The target is a bacterial DUF86 domain-containing protein, or possibly one domain of it. The site is a largely helical surface with a hydrophobic patch, bordered by polar and charged side chains, many of them acidic.

Target sequence: MRIPDRIRVEHIDEAISEIESYIAGVTEEEFRESSLIRSATIRQFEIIGEAANAVSEEFENQHPEIPWRLWANFRNVLIHQYFGVDYAEVYKTVQNDMPELKSHIRNILSHSQAES

The starting binder is an antibody Fv: VH: EVQLVESGPALVKPTQTLTLTCSFSGFSLSTSGVFVSWIRQPPGKALEWLALIEIAEDDDYITYSSSLKTRLTISKDTSKSQVVLTMTNMDPVDTATYYCARLGGGSSFLKGGLELWGRGTLVTVSS VL: QPVLTQPPSASGTPGQRVTISCSGSSSVILKYYLSWYQQVPGTAPKLLIYGSNNRPSGVPDRFSGSKSATSASLAISGLQSEDEADYYCAAAKLTKDISMVFGGGTKLTVL

Structure prediction before any mutation:
């Protein structure tokens, strides 16, 4: 049985909320020094990536405002690039890029509810 | 310290197959999550995107320009830290400088920014 | 295939502000990821702007990007002689079927 695309989008929304809770009030220095916060955040990016990869091609083409393929592999960029994990880039992604993803995801979910 | 260098023949005859290599230095291709693109530029003309490959531990992700996809093949050789582009049935209109480029890290990656470029290699197709 | 249209040329004098436009359909301009590249003759392109208005490290803040429904713009303030180059806008669809397109380029002359 195939999981509906909307459920995959809900998983992304939930993962974003988890990251937000981990990083609330956390400075970049605090983030770099906490293996717990770093590991938890990276795990949530894995969940985002898995969900983004599993969304159907048709659904992705309806929502090209989300860089689905790149989010699907973002964890690998952060962990396997050059110098191991670049925690400054992880922190910057949470601060600078994740709010944009959240906005797009929330917009998708609001339209899906209207369809019921 | 990460560098990309294109290599291949400077001259190709019409109908021949072009093979270009993009060589990496400063990291290992065992690193996944690297996205490499090929772009060409005919003399005095605009840039044209050709193909992209994600270098992954499992299956690679590959996509091609729709107008050229029947002539293009992109692949990797991890033992040599190389990405290879093959273009069949070359024609004088394919004369161009060919570039390899890589998506950046972090924020520019998520927005498709080609942050690191090779210096390019000129391929002339002439009878 | 999407088309991005740029003026073939632009000019300015040192210290001026110059704007280079990039036109396309609203679906491309509003929904694809827009970038700007600088190419000094004889060299490879260099990323100046990504995601419509972001600068990579090392690009001076006198370069800025913006967009509207059918147009993107690159602005260069405090124009310098080394800014003489070709400038390309680009749009990327970043779904499972990734594709990219470049504009025709704008040759900027610094008078």
């Amino acid at each position: 049985m195939r999981i509906p695309d909307r459920i995959r989008v809900e998983h992304i929304d939930e993962a974003i909320s988890e990251i937000e809770s981990y990083i609330a009030g956390v400075t970049e220095e605090e983030f770099r020094e906490s293996s717990l916060i770093r590991s938890a955040t990276i795990r949530q990016f894995e969940i985002i990536g898995e969900a983004a990869n599993a969304v159907s091609e048709e659904f992705e083409n309806q929502h090209p405002e989300i860089p689905w393929r790149l989010w699907a592999n973002f964890r690998n960029v952060l962990i396997h690039q050059y110098f191991g994990v670049d925690y400054a880039e992880v922190y910057k992604t949470v601060q600078n890029d994740m709010p944009e993803l959240k906005s797009h995801i929330r917009n998708i979910l609001s339209h899906s509810q209207a369809e019921s | 310290e990460v560098q990309l260098v294109e290599s291949g023949p400077a001259l190709v005859k019409p109908t021949q197959t072009l093979t270009l290599t993009c060589s990496f230095s400063g990291f290992s291709l065992s690193t996944s999550g690297v996205f490499v693109s090929w772009i060409r530029q005919p003399p005095g003309k605009a840039l044209e995107w050709l193909a992209l490959i994600e270098i992954a531990e499992d299956d690679d992700y590959i996509t091609y320009s729709s107008s050229l996809k029947t002539r293009l093949t992109i692949s990797k050789d991890t033992s040599k830290s190389q990405v290879v582009l093959t273009m069949t049935n070359m024609d004088p209109v394919d004369t161009a400088t060919y570039y390899c480029a890589r998506l950046g890290g972090g924020s520019s990656f998520l927005k498709g920014g080609l942050e690191l470029w090779g210096r390019g290699t000129l391929v002339t197709v002439s009878s | 295939q999407p088309v991005l249209t740029q003026p073939p040329s632009a000019s300015g004098t040192p210290g001026q502000r110059v704007t280079i436009s990039c036109s396309g359909s609203s679906s491309v301009i509003l929904k694809y990821y827009l970038s700007w590249y600088q190419q000094v003759p004889g060299t490879a392109p260099k990323l100046l702007i990504y995601g419509s208005n972001n600068r990579p490290s090392g690009v001076p803040d006198r370069f800025s990007g913006s967009k509207s429904a059918t147009s993107a713009s690159l602005a260069i303030s405090g124009l310098q002689s080394e800014d003489e180059a070709d400038y390309y806008c680009a749009a990327a669809k970043l779904t499972k079927d990734i594709s990219m397109v470049f504009g025709g380029g704008t040759k900027l002359t610094v008078l």

Each chain is numbered sequentially. Binder residues are marked VH or VL, and unmarked residues belong to the target. Each candidate is made from, and compared with, the best design so far: the incumbent. All structures and effects on binding come from computation, not measurement.

## Candidate 1: VH F35Y

VH F35, in CDR-H1, rests against the target's L70. Tyrosine is predicted to be tolerated, leaving the incumbent in place. The ring keeps L70 and the hydroxyl hydrogen-bonds to N73, perhaps merely trading a bond with water for one with protein.

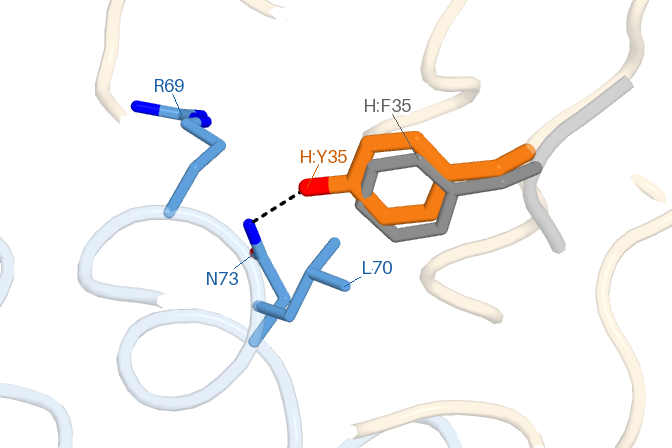
VH F35Y beside R69, L70 and N73, with the old side chain gray, the new one orange and the target blue. Throughout, dashed lines are the polar contacts of just the one model drawn; the text follows the consensus of the predictions, so the two can differ.

## Candidate 2: VL K96R

In CDR-L3, VL K96 forms a salt bridge with E60 and hydrogen-bonds to the backbone of N53 and V55. Arginine is predicted to improve binding and is carried forward. In this model it only packs against E60, and VL I98 loses R69. Its broad, charged head may suit this acidic edge, but the contacts do not explain the gain.

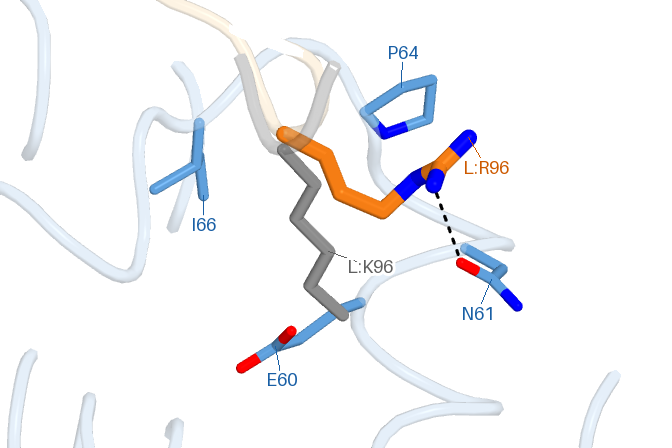
VL K96R near E60, N61 and P64, with the old binder laid onto the new pose.

## Candidate 3: VL T95F

Next door, VL T95 lies against P64. Swapping in phenylalanine is predicted to be neutral, and threonine stays. The ring meets the same proline without finding another partner, so the extra bulk seems to go unused.

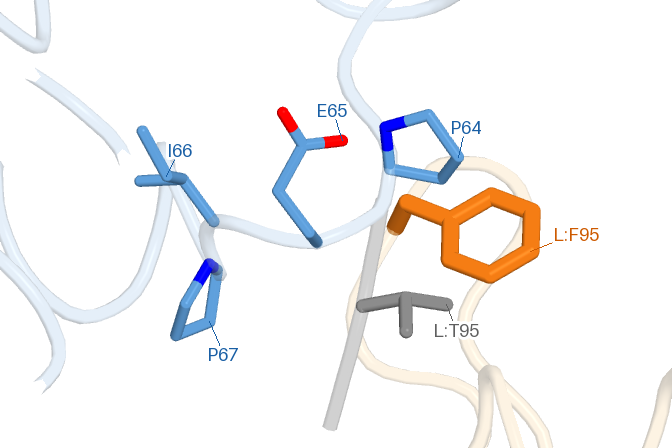
VL T95F alongside the target stretch from P64 to P67.

## Candidate 4: VH K111Y

VH K111, in CDR-H3, makes a salt bridge with D97. The mutation is predicted to be damaging and is dropped. Tyrosine hydrogen-bonds to D97 and E100, but a neutral hydroxyl is probably a poor substitute for a positive charge beside these carboxylates.

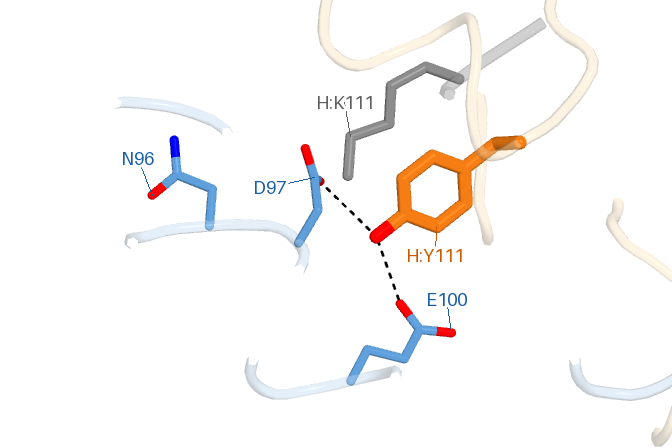
VH K111Y with N96, D97 and E100.

## Candidate 5: VH L110V

VH L110 nestles among L70, W71, F74 and D97. Valine is predicted to impair binding, so leucine remains. The shorter side chain loses L70, which VH L103 picks up. It likely leaves this hydrophobic patch underfilled.

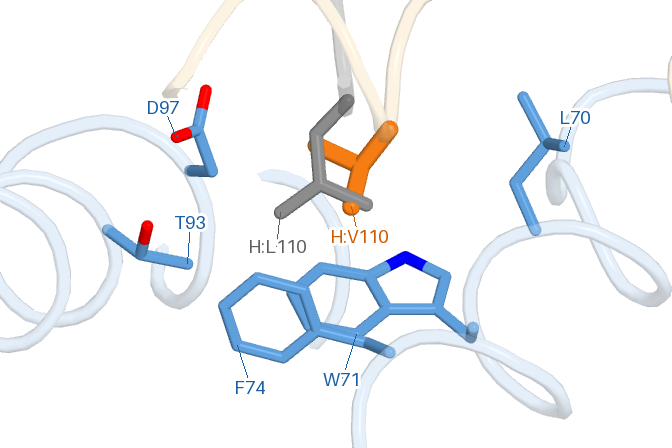
VH L110V among L70, W71, F74 and D97.

## Candidate 6: VH S32G

VH S32, in CDR-H1, has no lasting contact with the target. Removing its side chain is predicted to be advantageous, and this becomes the incumbent. Glycine only grazes N76, but the backbone of neighboring VH T31 gains a hydrogen bond to that residue. Added flexibility may let the loop settle against the helix.

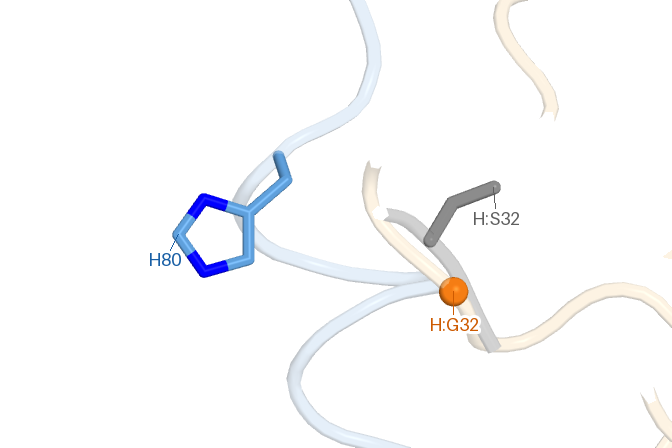
VH S32G near H80.

## Candidate 7: VH G33D

VH G33 hydrogen-bonds to N73 through its backbone. With aspartate here, the prediction is for badly impaired binding, and the mutation is discarded. The side chain presses on N73, while both that bond and the one from VH T31 to N76 disappear. A likely cost is burying a negative charge with no positive partner.

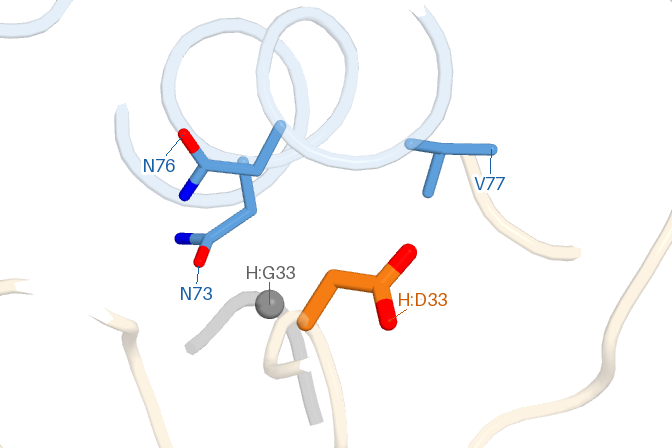
VH G33D facing N73, N76 and V77.

## Candidate 8: VH G32M

VH G32 makes only glancing contact with N76. Methionine is predicted to be damaging, so glycine is kept. The pose shifts as the new side chain packs on F74 and E89. VH T31 loses its bond to N76, VH F109 loses L70 and VH L110 loses F74, suggesting that making room for methionine disturbs the core.

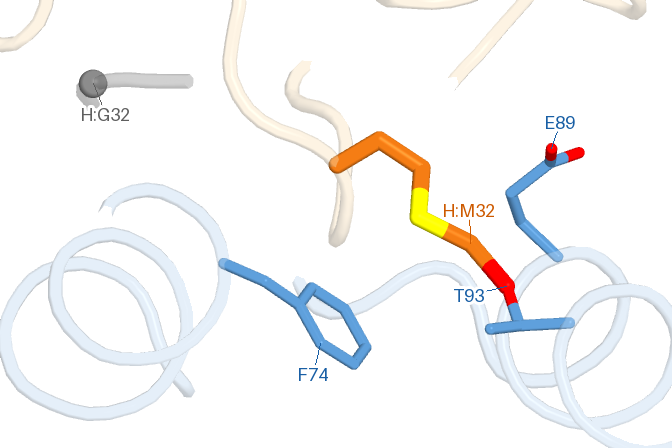
VH G32M near F74, E89 and T93, with the old binder laid onto the new pose.

## Candidate 9: VH I55T and VL T95Y

VH I55, in CDR-H2, brushes N73, while VL T95 sits on P64. Together the mutations are predicted to be severely damaging, and neither is kept. VH T55 has no steady partner, and VL Y95 spreads over E60, N61 and P64. Hydrogen bonds to N73 and N76 vanish, as does the incumbent's salt bridge between VL R96 and E60. These losses may explain the drop, but neither mutation can be singled out.

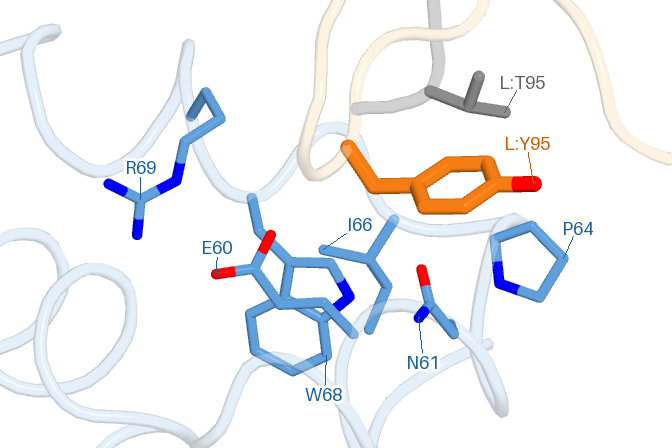
VL T95Y near E60, N61 and P64.

## Candidate 10: VH F35S and VH G105Y

VH F35 covers L70 and N73, and VH G105, in CDR-H3, skims V77 and E89. The pair is predicted to be tolerated and is not adopted. Serine keeps only faint contact, while tyrosine reaches Q81. VH E54 loses its bonds to R69 and N73, but VH Y61 and VH I55 form new ones, so gains and losses may cancel.

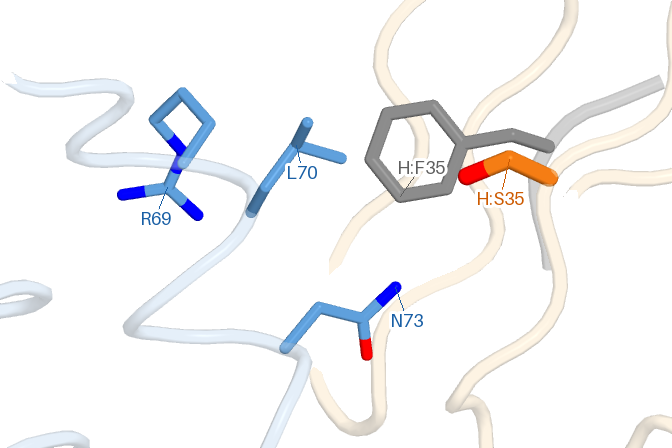
VH F35S beside R69, L70 and N73.

## Candidate 11: VH L110I

VH L110 again starts out against L70, W71, F74 and D97. Predicted binding hardly changes with isoleucine, and the incumbent stands. Like valine, it loses L70, but it retains leucine's volume. That suggests hydrophobic bulk matters more here than that particular contact.

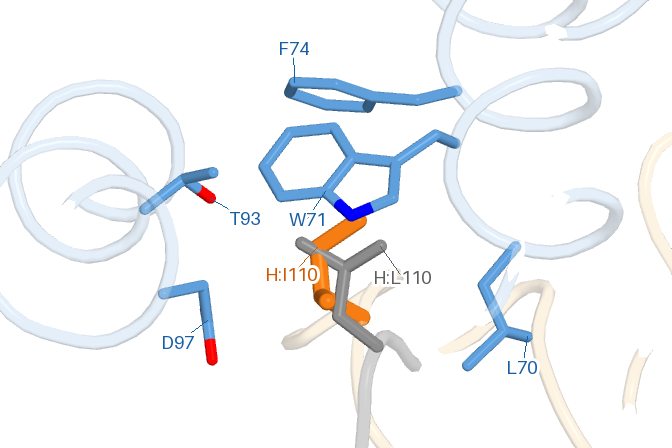
VH L110I among L70, W71, F74 and D97.

## Candidate 12: VH S107N

In CDR-H3, VH S107 hydrogen-bonds to D97 and, through its backbone, to E89. Asparagine is predicted to be tolerated, and serine stays. The backbone bond survives while the bond to D97 goes, so the latter appears dispensable.

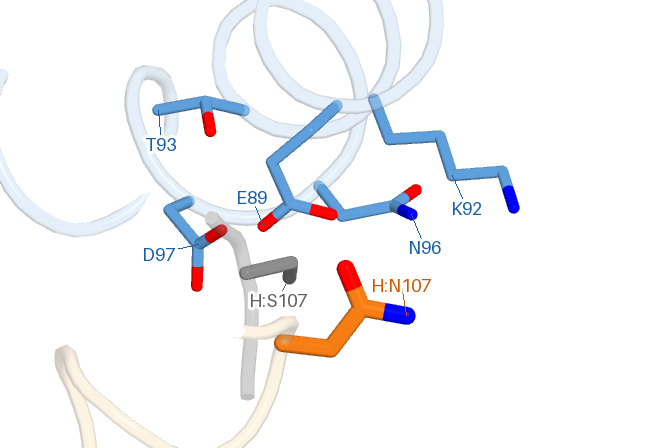
VH S107N near E89, K92 and D97.

## Candidate 13: VH G32T and VH S107T

VH G32 sits lightly by N76, and VH S107 bonds to E89 and D97. Two threonines are predicted to impair binding and are set aside. VH T32 packs on N76 and V77 and bonds to the V77 backbone, but VH T31 loses N76. VH T107 gives up serine's bonds and just brushes K92. This candidate alone cannot show which change is responsible.

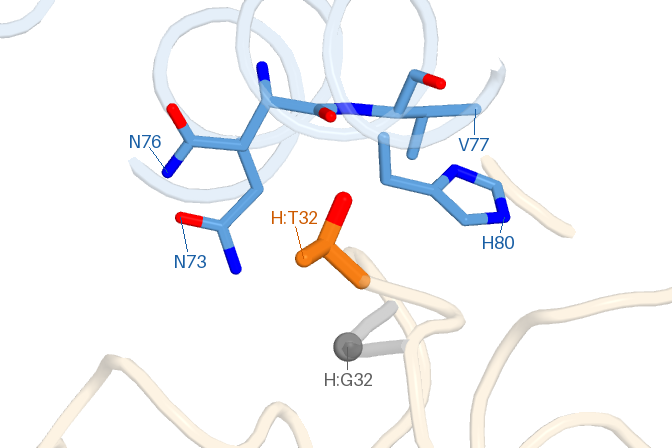
VH G32T near N76, V77 and H80, with the old binder laid onto the new pose.

## Candidate 14: VH G33P

Proline now replaces VH G33, whose backbone bonds to N73. The change is predicted to be neutral and is not retained. The ring packs on N73, N76 and V77, perhaps offsetting the same hydrogen bonds that aspartate lost. The contrast suggests that aspartate's charge was the larger problem.

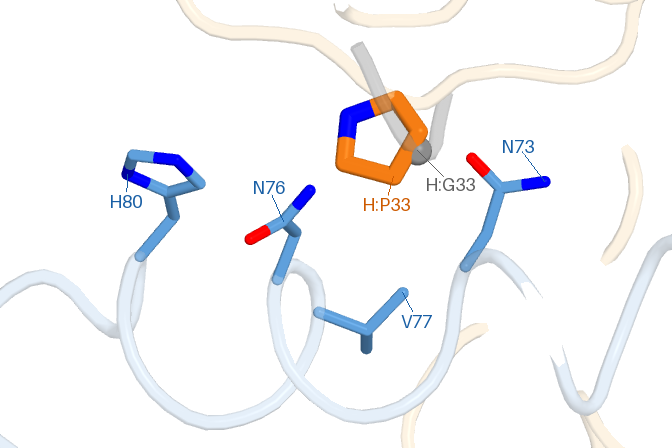
VH G33P against N73, N76 and V77.

## Candidate 15: VH S107T

This time VH S107, the partner of E89 and D97, changes alone. Threonine is predicted to be tolerated, with no change of incumbent. It loses both hydrogen bonds and only grazes E89. That points to VH G32T, alone or in combination, as the liability in candidate 13.

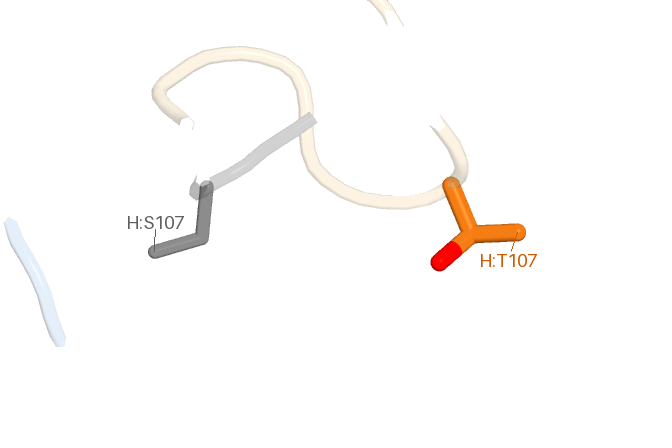
VH S107T, with the old binder laid onto the new pose and no target residue close enough to draw.

## Candidate 16: VH A56S

VH A56, in CDR-H2, lies at the fringe of N73. Serine leaves predicted binding about level, so the incumbent holds. Its hydroxyl bonds to N73, but as with VH F35Y, an extra bond to this asparagine seems to add little.

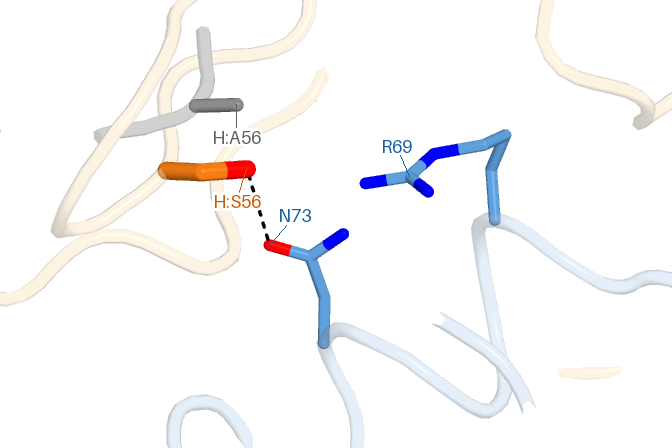
VH A56S near R69 and N73.

## Candidate 17: VH A56S and VL I98K

VH A56 lightly touches N73, and VL I98, in CDR-L3, does the same with L70. This pair is predicted to improve binding greatly, and both mutations are kept. Serine only skims R69 and N73. Lysine packs on L70, although its charge lies near the positive R69, and VL R96 gains a salt bridge with E57.

Since serine alone changed little, the gain probably comes from lysine or the combination. A better-seated CDR-L3 may outweigh the repulsion, though the contacts only partly explain so large an effect.

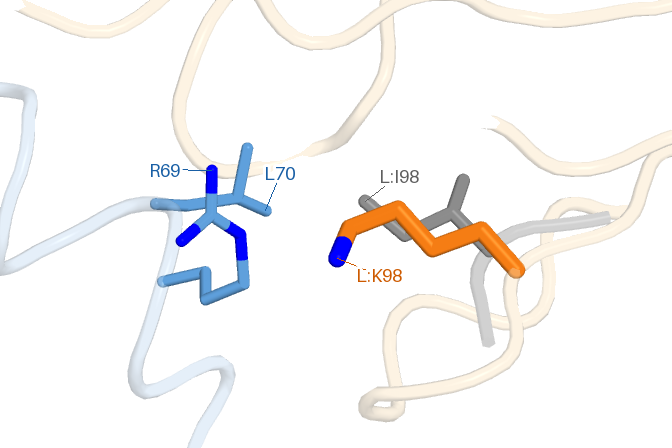
VL I98K beside R69 and L70.

## What the target wants

Candidate 17 is the best design overall, with a confidently modelled interface and far better predicted binding than the start. It carries VH S32G, VH A56S, VL K96R and VL I98K.

Final sequences: VH: EVQLVESGPALVKPTQTLTLTCSFSGFSLSTGGVFVSWIRQPPGKALEWLALIEISEDDDYITYSSSLKTRLTISKDTSKSQVVLTMTNMDPVDTATYYCARLGGGSSFLKGGLELWGRGTLVTVSS VL: QPVLTQPPSASGTPGQRVTISCSGSSSVILKYYLSWYQQVPGTAPKLLIYGSNNRPSGVPDRFSGSKSATSASLAISGLQSEDEADYYCAAAKLTRDKSMVFGGGTKLTVL

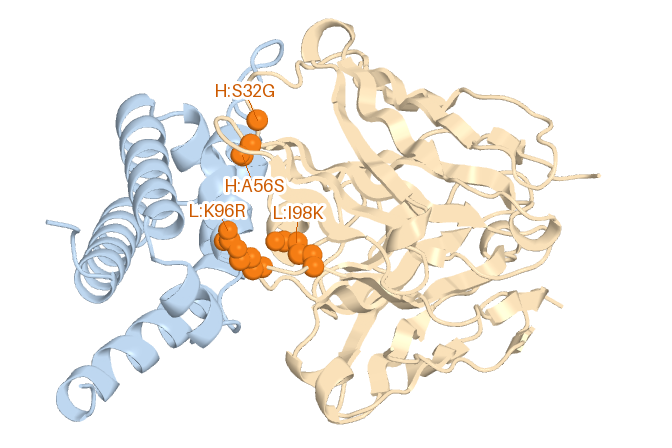
The final complex, with the target pale blue, the binder pale orange and the side chains that differ from the start as orange spheres.

The predictions favor a well-filled hydrophobic center. VH F109 and VH L110 cover the target's L70, W71, F74 and V77, with VH F35 and VL L94 also on L70. VH position 110 needs the bulk of leucine or isoleucine, and valine falls short.

On the acidic flanks, they favor positive side chains: lysine at VH 111 for D97 and E100, and arginine at VL 96 for E57 and E60. VH E54 pairs with R69, and lysine at VL 98 does well alongside VH S56 despite lying near that arginine.

Where CDR-H1 meets N73 and N76, the models prefer glycine at VH 32 and accept glycine or proline at VH 33. Larger side chains at VH 32, aspartate at VH 33 and the pairing of VH I55T with VL T95Y are best avoided. VH 107 accepts several small polar residues, and extra hydrogen bonds to N73 bring no predicted gain by themselves.